Student: What is the target, and where does the binder sit?

Tutor: It is an HTH marR-type domain-containing protein. An 86-residue minibinder is modelled against a mostly helical surface rich in charged side chains. All structures and binding effects here are computed, not measured.

Student: The target sequence is: MKSAPPCSESPSTCVNGAVRRTSRRLGQIYDEAFAPCGLKATQYALLNRIAKAGTPKMGELAQTLVMDLSALGHTLKPLVRDGLVELRVDELDRRTRRVLLTEHGKRTHLAAKRISTQMAERFDQAFGREAAAQLRQTLDFIASDEFARTLLAKDA

The starting binder is: MSKEEKARKLLDRIAKKNGFSKEERKRVIKQFIEKAKEYIKEKGLKKVSTNDLFDIFEMAAGDPVFSDFLAKLEDEEQKELLDALN

Computed backbone of the complex, before any changes:
Amino acid sequence: MKSAPPCSESPSTCVNGAVRRTSRRLGQIYDEAFAPCGLKATQYALLNRIAKAGTPKMGELAQTLVMDLSALGHTLKPLVRDGLVELRVDELDRRTRRVLLTEHGKRTHLAAKRISTQMAERFDQAFGREAAAQLRQTLDFIASDEFARTLLAKDA
Amino acid sequence: MSKEEKARKLLDRIAKKNGFSKEERKRVIKQFIEKAKEYIKEKGLKKVSTNDLFDIFEMAAGDPVFSDFLAKLEDEEQKELLDALN
Repeated sequence: MKSAPPCSESPSTCVNGAVRRTSRRLGQIYDEAFAPCGLKATQYALLNRIAKAGTPKMGELAQTLVMDLSALGHTLKPLVRDGLVELRVDELDRRTRRVLLTEHGKRTHLAAKRISTQMAERFDQAFGREAAAQLRQTLDFIASDEFARTLLAKDA
Repeated sequence: MSKEEKARKLLDRIAKKNGFSKEERKRVIKQFIEKAKEYIKEKGLKKVSTNDLFDIFEMAAGDPVFSDFLAKLEDEEQKELLDALN
């Protein structure tokens, strides 16, 4: 048997710890994949959400992403600086800000979408297509409101 | 149904779902099909890869309406389109 590893973080014995460790590792991997586009994985996710919504209000976008409005504003700041996203005052309600992709943002989003697709294909090939689909289903269930209510319920 | 016919129907369904007008949907379909045929012929392709699909997307995205359509295209719909071309 090889020598024991040095003092390093071992896998958690609980699901939460295991998922958090996995999330950190996947984040590193995907950040490396998106680097040629000048994006972090979280920035791609934000661009992708804006693209699908068109010109969402800031509040709607924050709600969809489960972010408070201040955090969303800080996350958007580098994307606005880099010319990928614009904030626009709503024509019908000037107290409201809307978010949209610029033309540069649309091109960057398309380039990143190619990378995201390639990574998904590589994941399925390495992990097994059916196993990966089952994993996604399991993770979606664990993340659902229904399961959260089950775990937090108190018996009478 | 032919590969082209499958792709046309799929693109129309996706564009309609995303609120594109009848004229816009015709434009989306025209741009994609023209660029796909051009690309496939130029490369002599028997099968279209994911990378080929994205090259076709980039060619068609010169049209602003098609660019807006791409922004709304979901991963599952992209896979369906790739399947329709093969």

Each step edits the parent, the best binder so far. Take F54->I/D75->E: F54 rests against target L110, K113, R114 and T117, and D75 forms a salt bridge with K113.

Tutor: The pair is far inferior by the score. No reliable pose emerges, so neither edit can be singled out.

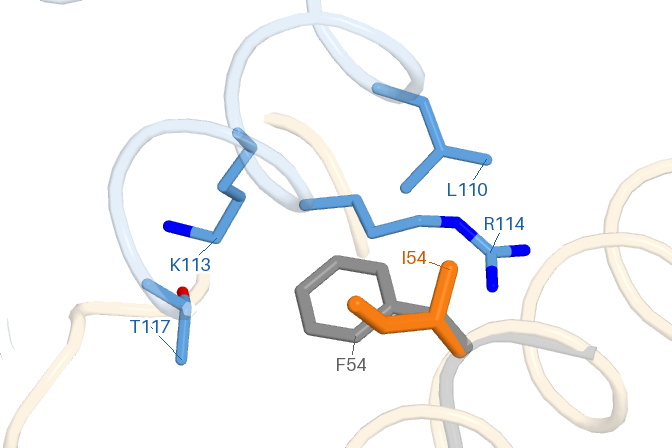
F54->I overlaid on the parent's pose, with the old side chain gray, the new one orange, and target L110, K113, R114 and T117 blue. Throughout, dashed lines are the polar contacts of just the one model drawn; the description keeps to bonds found in a majority of the models.

Student: What about G62->K/P64->Q? Neither original residue has a steady target contact.

Tutor: It outperforms in silico and becomes the parent. Q64, in binder helix 4, hydrogen-bonds to target E103, while K62 finds no lasting partner. The new bond may help, though the edits are not tested separately.

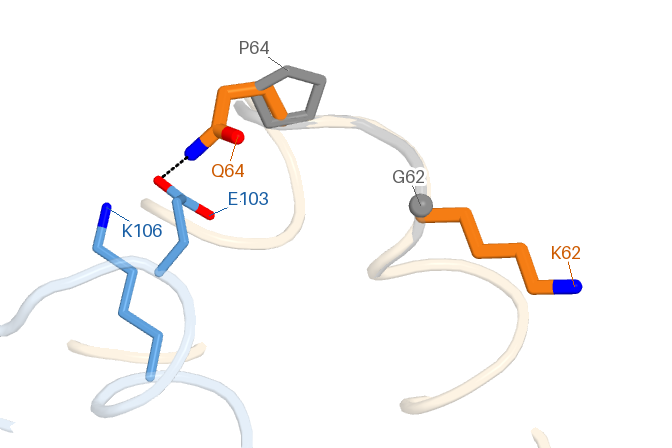
G62->K/P64->Q with target E103 and K106.

Student: And L73->Y/Q78->E? Loop residue L73 makes a backbone hydrogen bond to target K113, and Q78, in helix 5, bonds to target T117.

Tutor: This is predicted to diminish binding greatly. Both bonds survive and Y73 leans on K113, but binder K79 now lies near target R129. Those like charges may repel, although the contacts hardly explain so large a loss.

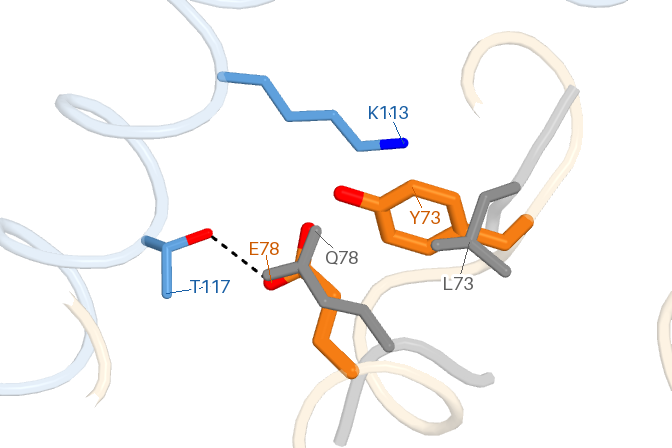
L73->Y/Q78->E with target K113 and T117.

Student: What does Q78->R do alone, replacing that partner of target T117?

Tutor: It underperforms severely in silico, with no dependable pose. Perhaps a long, positive side chain fits poorly near target K113.

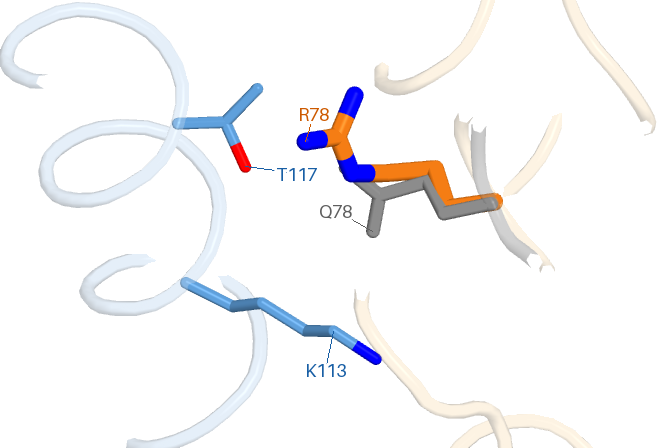
Q78->R overlaid on the parent's pose, beside target K113 and T117.

Student: N51, in helix 3, makes backbone and side-chain hydrogen bonds to target R114. How does N51->D fare?

Tutor: It is about level by the score, so the parent stays. D51 forms a salt bridge with R114 and a hydrogen bond to target Q118, apparently an even trade.

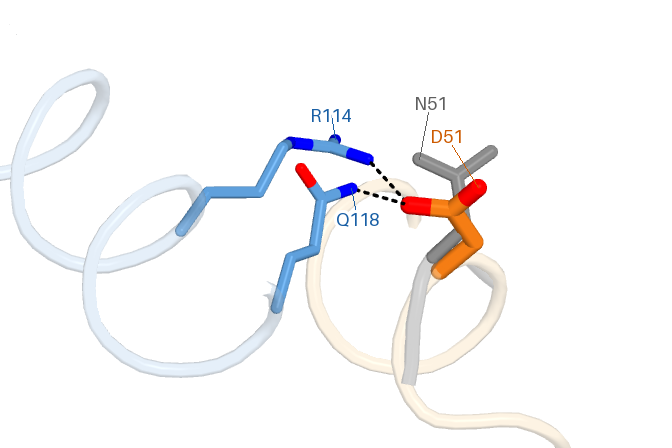
N51->D with target R114 and Q118.

Student: And N51->Y, at the same contact with target R114?

Tutor: That is inferior by the score. Y51 keeps the backbone bond and lies against target Q118, but the side-chain bond to R114 disappears. The added packing probably cannot replace it.

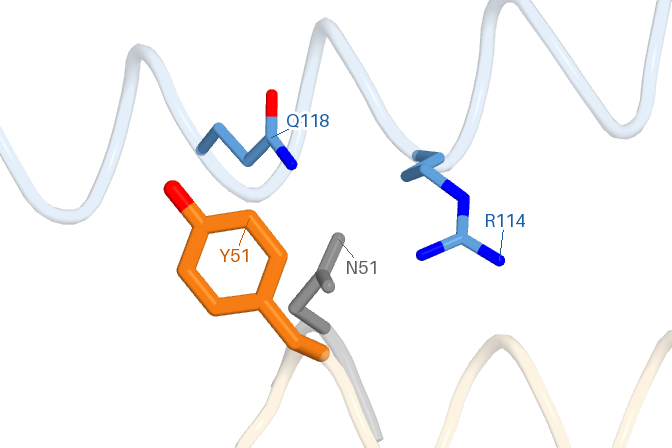
N51->Y with target R114 and Q118.

Student: Consider F57->L/Q64->W. F57 grazes target L110, and Q64 bonds to target E103.

Tutor: Predicted binding diminishes sharply, and the binder's placement is uncertain. Tryptophan may suit this charged patch poorly, or F57 may support the binder's fold.

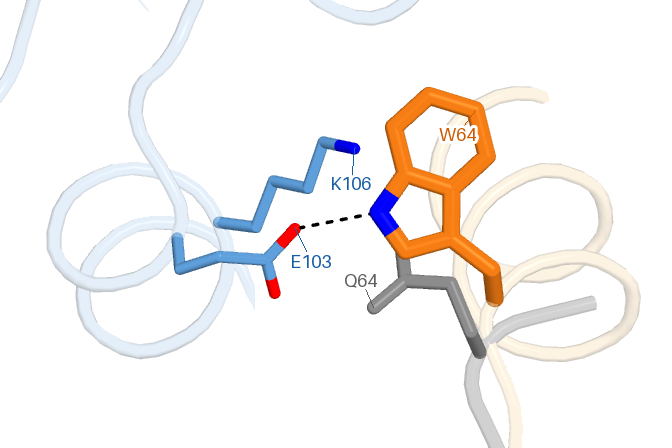
Q64->W with target E103 and K106.

Student: What about S67->Y in helix 4, where serine just brushes target K106?

Tutor: It is predicted to boost binding and is carried forward. Y67 nestles against target A51 and K106 and hydrogen-bonds to target H109, so its ring likely fills space that serine leaves open while its hydroxyl reaches a polar partner. Binder Q64, Q78 and K79 gain polar contacts with target K106, K113 and D124, respectively. Meanwhile, binder T50 stops touching target T117, and binder D68 loses its salt bridge to K106.

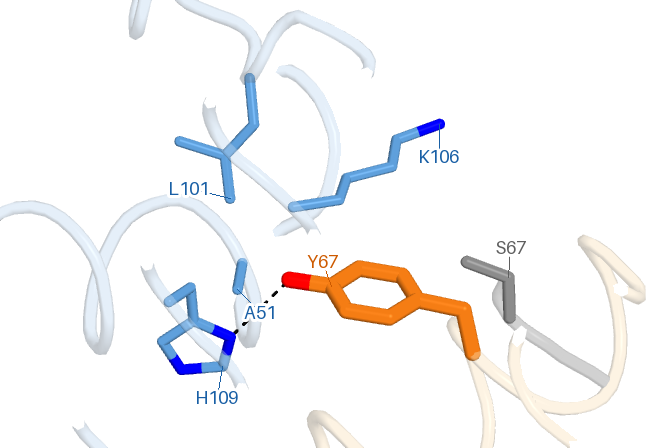
S67->Y with target A51, L101, K106 and H109.

Student: And F54->R/F57->L? In this parent, F54 lies across target K113, R114 and T117, while F57 has no steady partner.

Tutor: The variant underperforms by a wide margin in silico. R54 touches only R114, binder T50 loses target E121, and binder N51 loses its backbone bond. Arginine plausibly sits badly among positive neighbours, though F57->L may contribute.

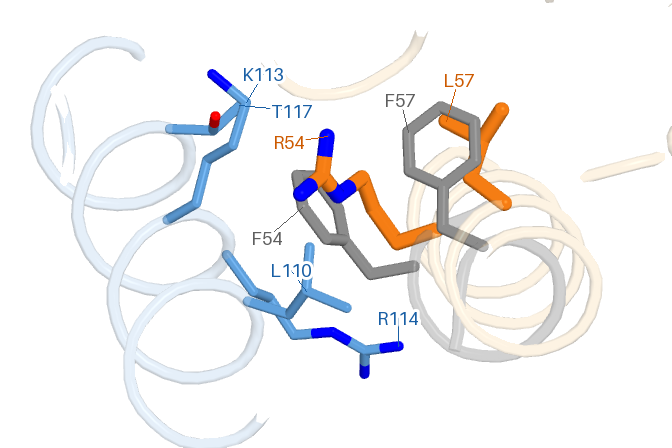
F54->R/F57->L with target L110, K113, R114 and T117.

Student: N51 now bonds to target R114 and Q118, and loop residue E74 pairs with target K52. What follows from N51->A/E74->K?

Tutor: A design far inferior by the score. The alanine holds no steady contact, K74 merely skims target R107, and binder L73 and Q78 lose their bonds to target K113. Both removing the amide and reversing the charge could be costly.

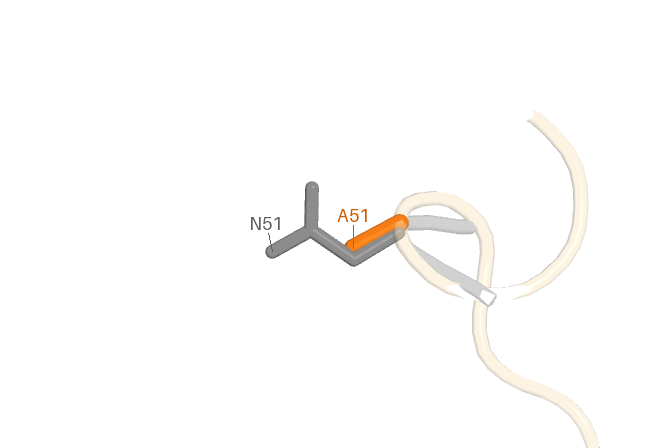
N51->A with the parent overlaid on the new pose and no target residue close enough to draw.

Student: What about N51->F, replacing that partner of target R114 and Q118?

Tutor: It underperforms in silico. F51 keeps the backbone bond and presses against R114, but its ring cannot supply the amide's hydrogen bonds. As with tyrosine, this suggests a preference for a compact polar group.

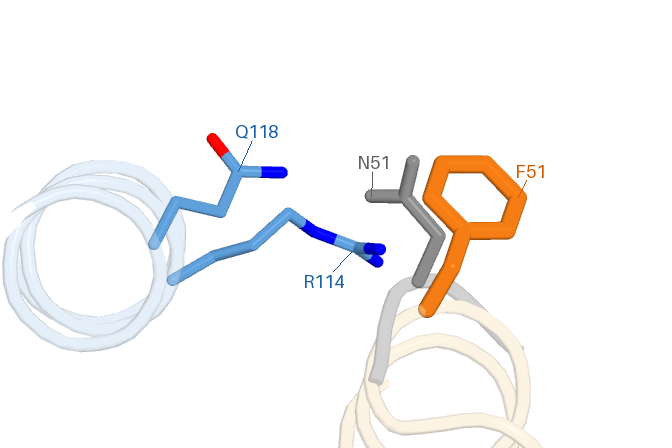
N51->F with target R114 and Q118.

Student: Q64 now bonds to target K106. How does Q64->D compare?

Tutor: Predicted binding is essentially unchanged, and Q64 stays. D64 forms a salt bridge with K106 but sits near the negative target E103, so attraction and repulsion may cancel.

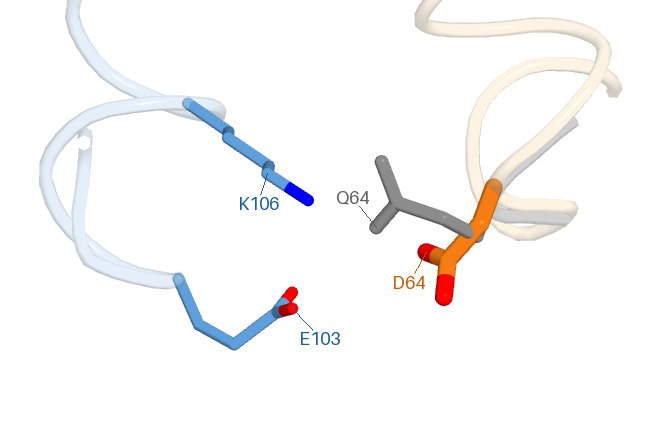
Q64->D with target E103 and K106.

Student: And F54->D, replacing the ring against target K113, R114 and T117?

Tutor: This single edit is predicted to diminish binding greatly. D54 touches R114 and pairs with its charge, but leaves the other two. Binder T50 and K72 lose target E121 and K52, while binder D75 and K79 pick up target T117 and E121. Charge pairing seems a poor substitute for broad nonpolar packing.

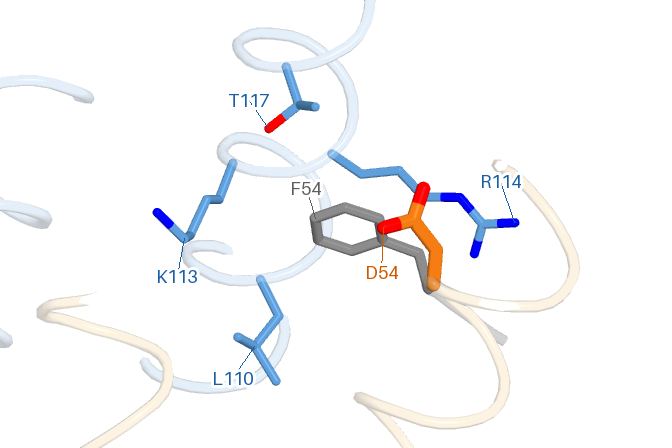
F54->D with target L110, K113, R114 and T117.

Student: What of F54->D/K72->E? Besides that ring, it changes a residue bonded to the backbone of target K52.

Tutor: By the score it is far inferior, and no trustworthy pose results. F54->D alone could account for that, so the effect of K72->E is unclear.

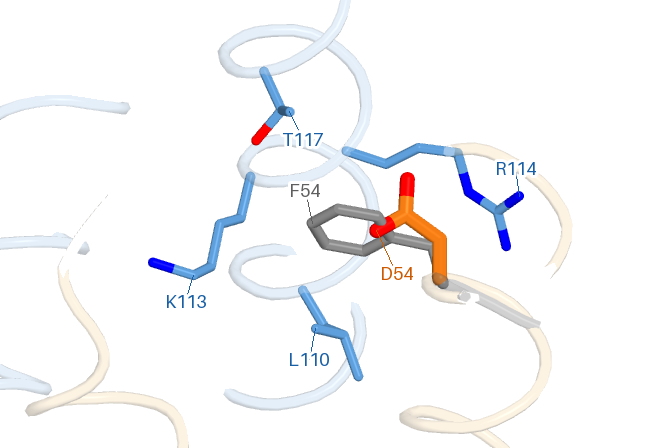
F54->D overlaid on the parent's pose, beside target L110, K113, R114 and T117.

Student: And F54->L/E58->G? F54 has those same contacts, and E58 touches target L110 and forms a salt bridge with target R114.

Tutor: The pair underperforms in silico. L54 still reaches target R114 and T117, but G58 has no steady contact. Binder T50 loses target E121, binder N51 loses its backbone bond, and binder K79 nears the like-charged target R136. Leucine may partly stand in for the ring, while glycine may loosen helix 3.

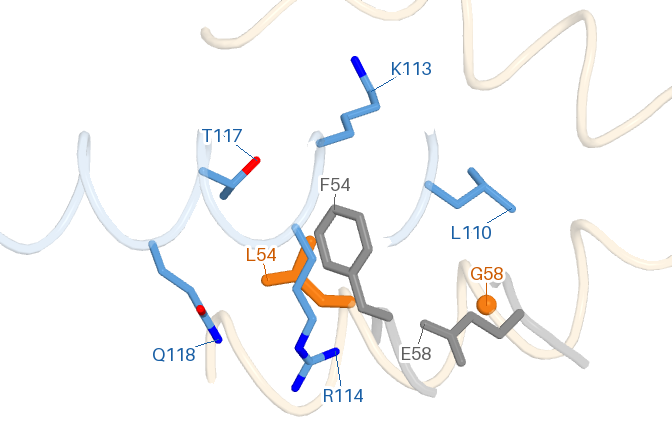
F54->L/E58->G with target L110, K113, R114, T117 and Q118.

Student: L70, in helix 4, sits against target L110. What does L70->M do?

Tutor: It roughly ties in silico and is not kept. M70 reaches both L110 and target K113, while binder Q78 loses its bond to K113. Either hydrophobic side chain appears adequate.

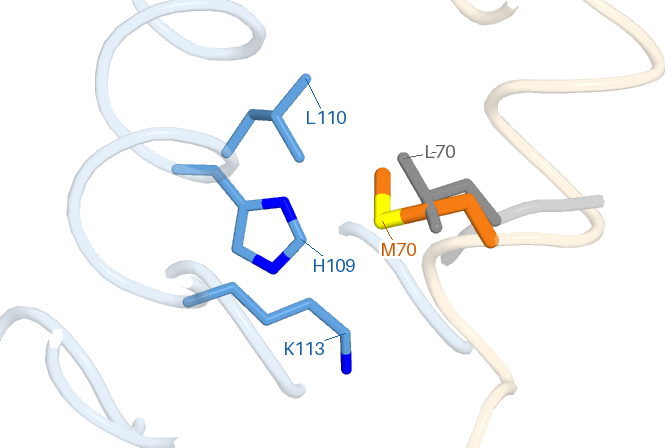
L70->M with target H109, L110 and K113.

Student: How about F54->Q/D55->K? F54 covers target K113, R114 and T117, and D55 pairs with R114.

Tutor: Together they diminish predicted binding steeply. Q54 still touches R114 and T117, but K55 has no steady partner. Again binder T50 loses target E121, and binder N51 its backbone bond. Reduced packing and the broken salt bridge may share the blame.

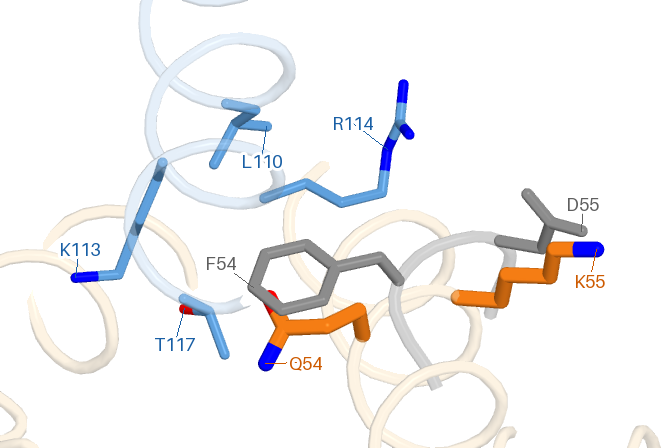
F54->Q/D55->K with target L110, K113, R114 and T117.

Student: Which design is best overall?

Tutor: The one carrying G62->K/P64->Q/S67->Y, which is far superior to the start by the score and has a confidently predicted interface. Its sequence is: MSKEEKARKLLDRIAKKNGFSKEERKRVIKQFIEKAKEYIKEKGLKKVSTNDLFDIFEMAAKDQVFYDFLAKLEDEEQKELLDALN

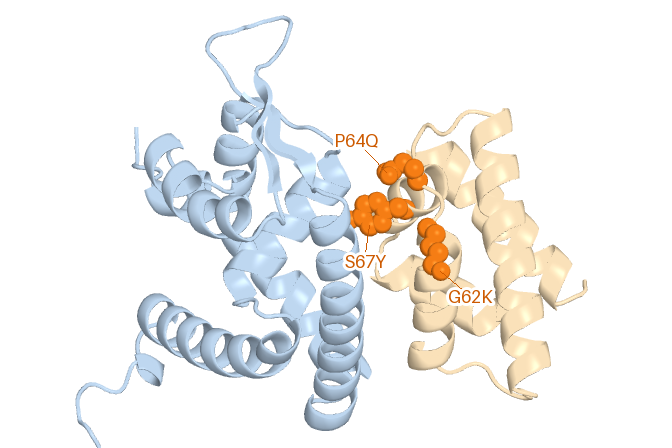
The final complex, with the target pale blue, the binder pale orange and the side chains changed by G62->K/P64->Q/S67->Y as orange spheres.

Student: So what does this target want from a binder?

Tutor: The predictions favor nonpolar packing surrounded by polar bonds. Binder position 54 does best with phenylalanine across target K113, R114 and T117, and position 67 with tyrosine reaching target A51, K106 and H109. At 70, leucine or methionine covers target L110.

Around these, the favored design meets target R114 with asparagine at 51, where aspartate also serves, and acids at 55 and 58. Glutamine or aspartate at 64 engages target K106. Binder T50 bonds to target E121, and binder Q78 to target K113 and T117.

The predictions argue against giving up the ring at 54, even for a salt bridge, and against aromatics at 51 or arginine at 78. Removing the acids at 55, 58 or 74 also looks risky, although that evidence comes only from paired edits.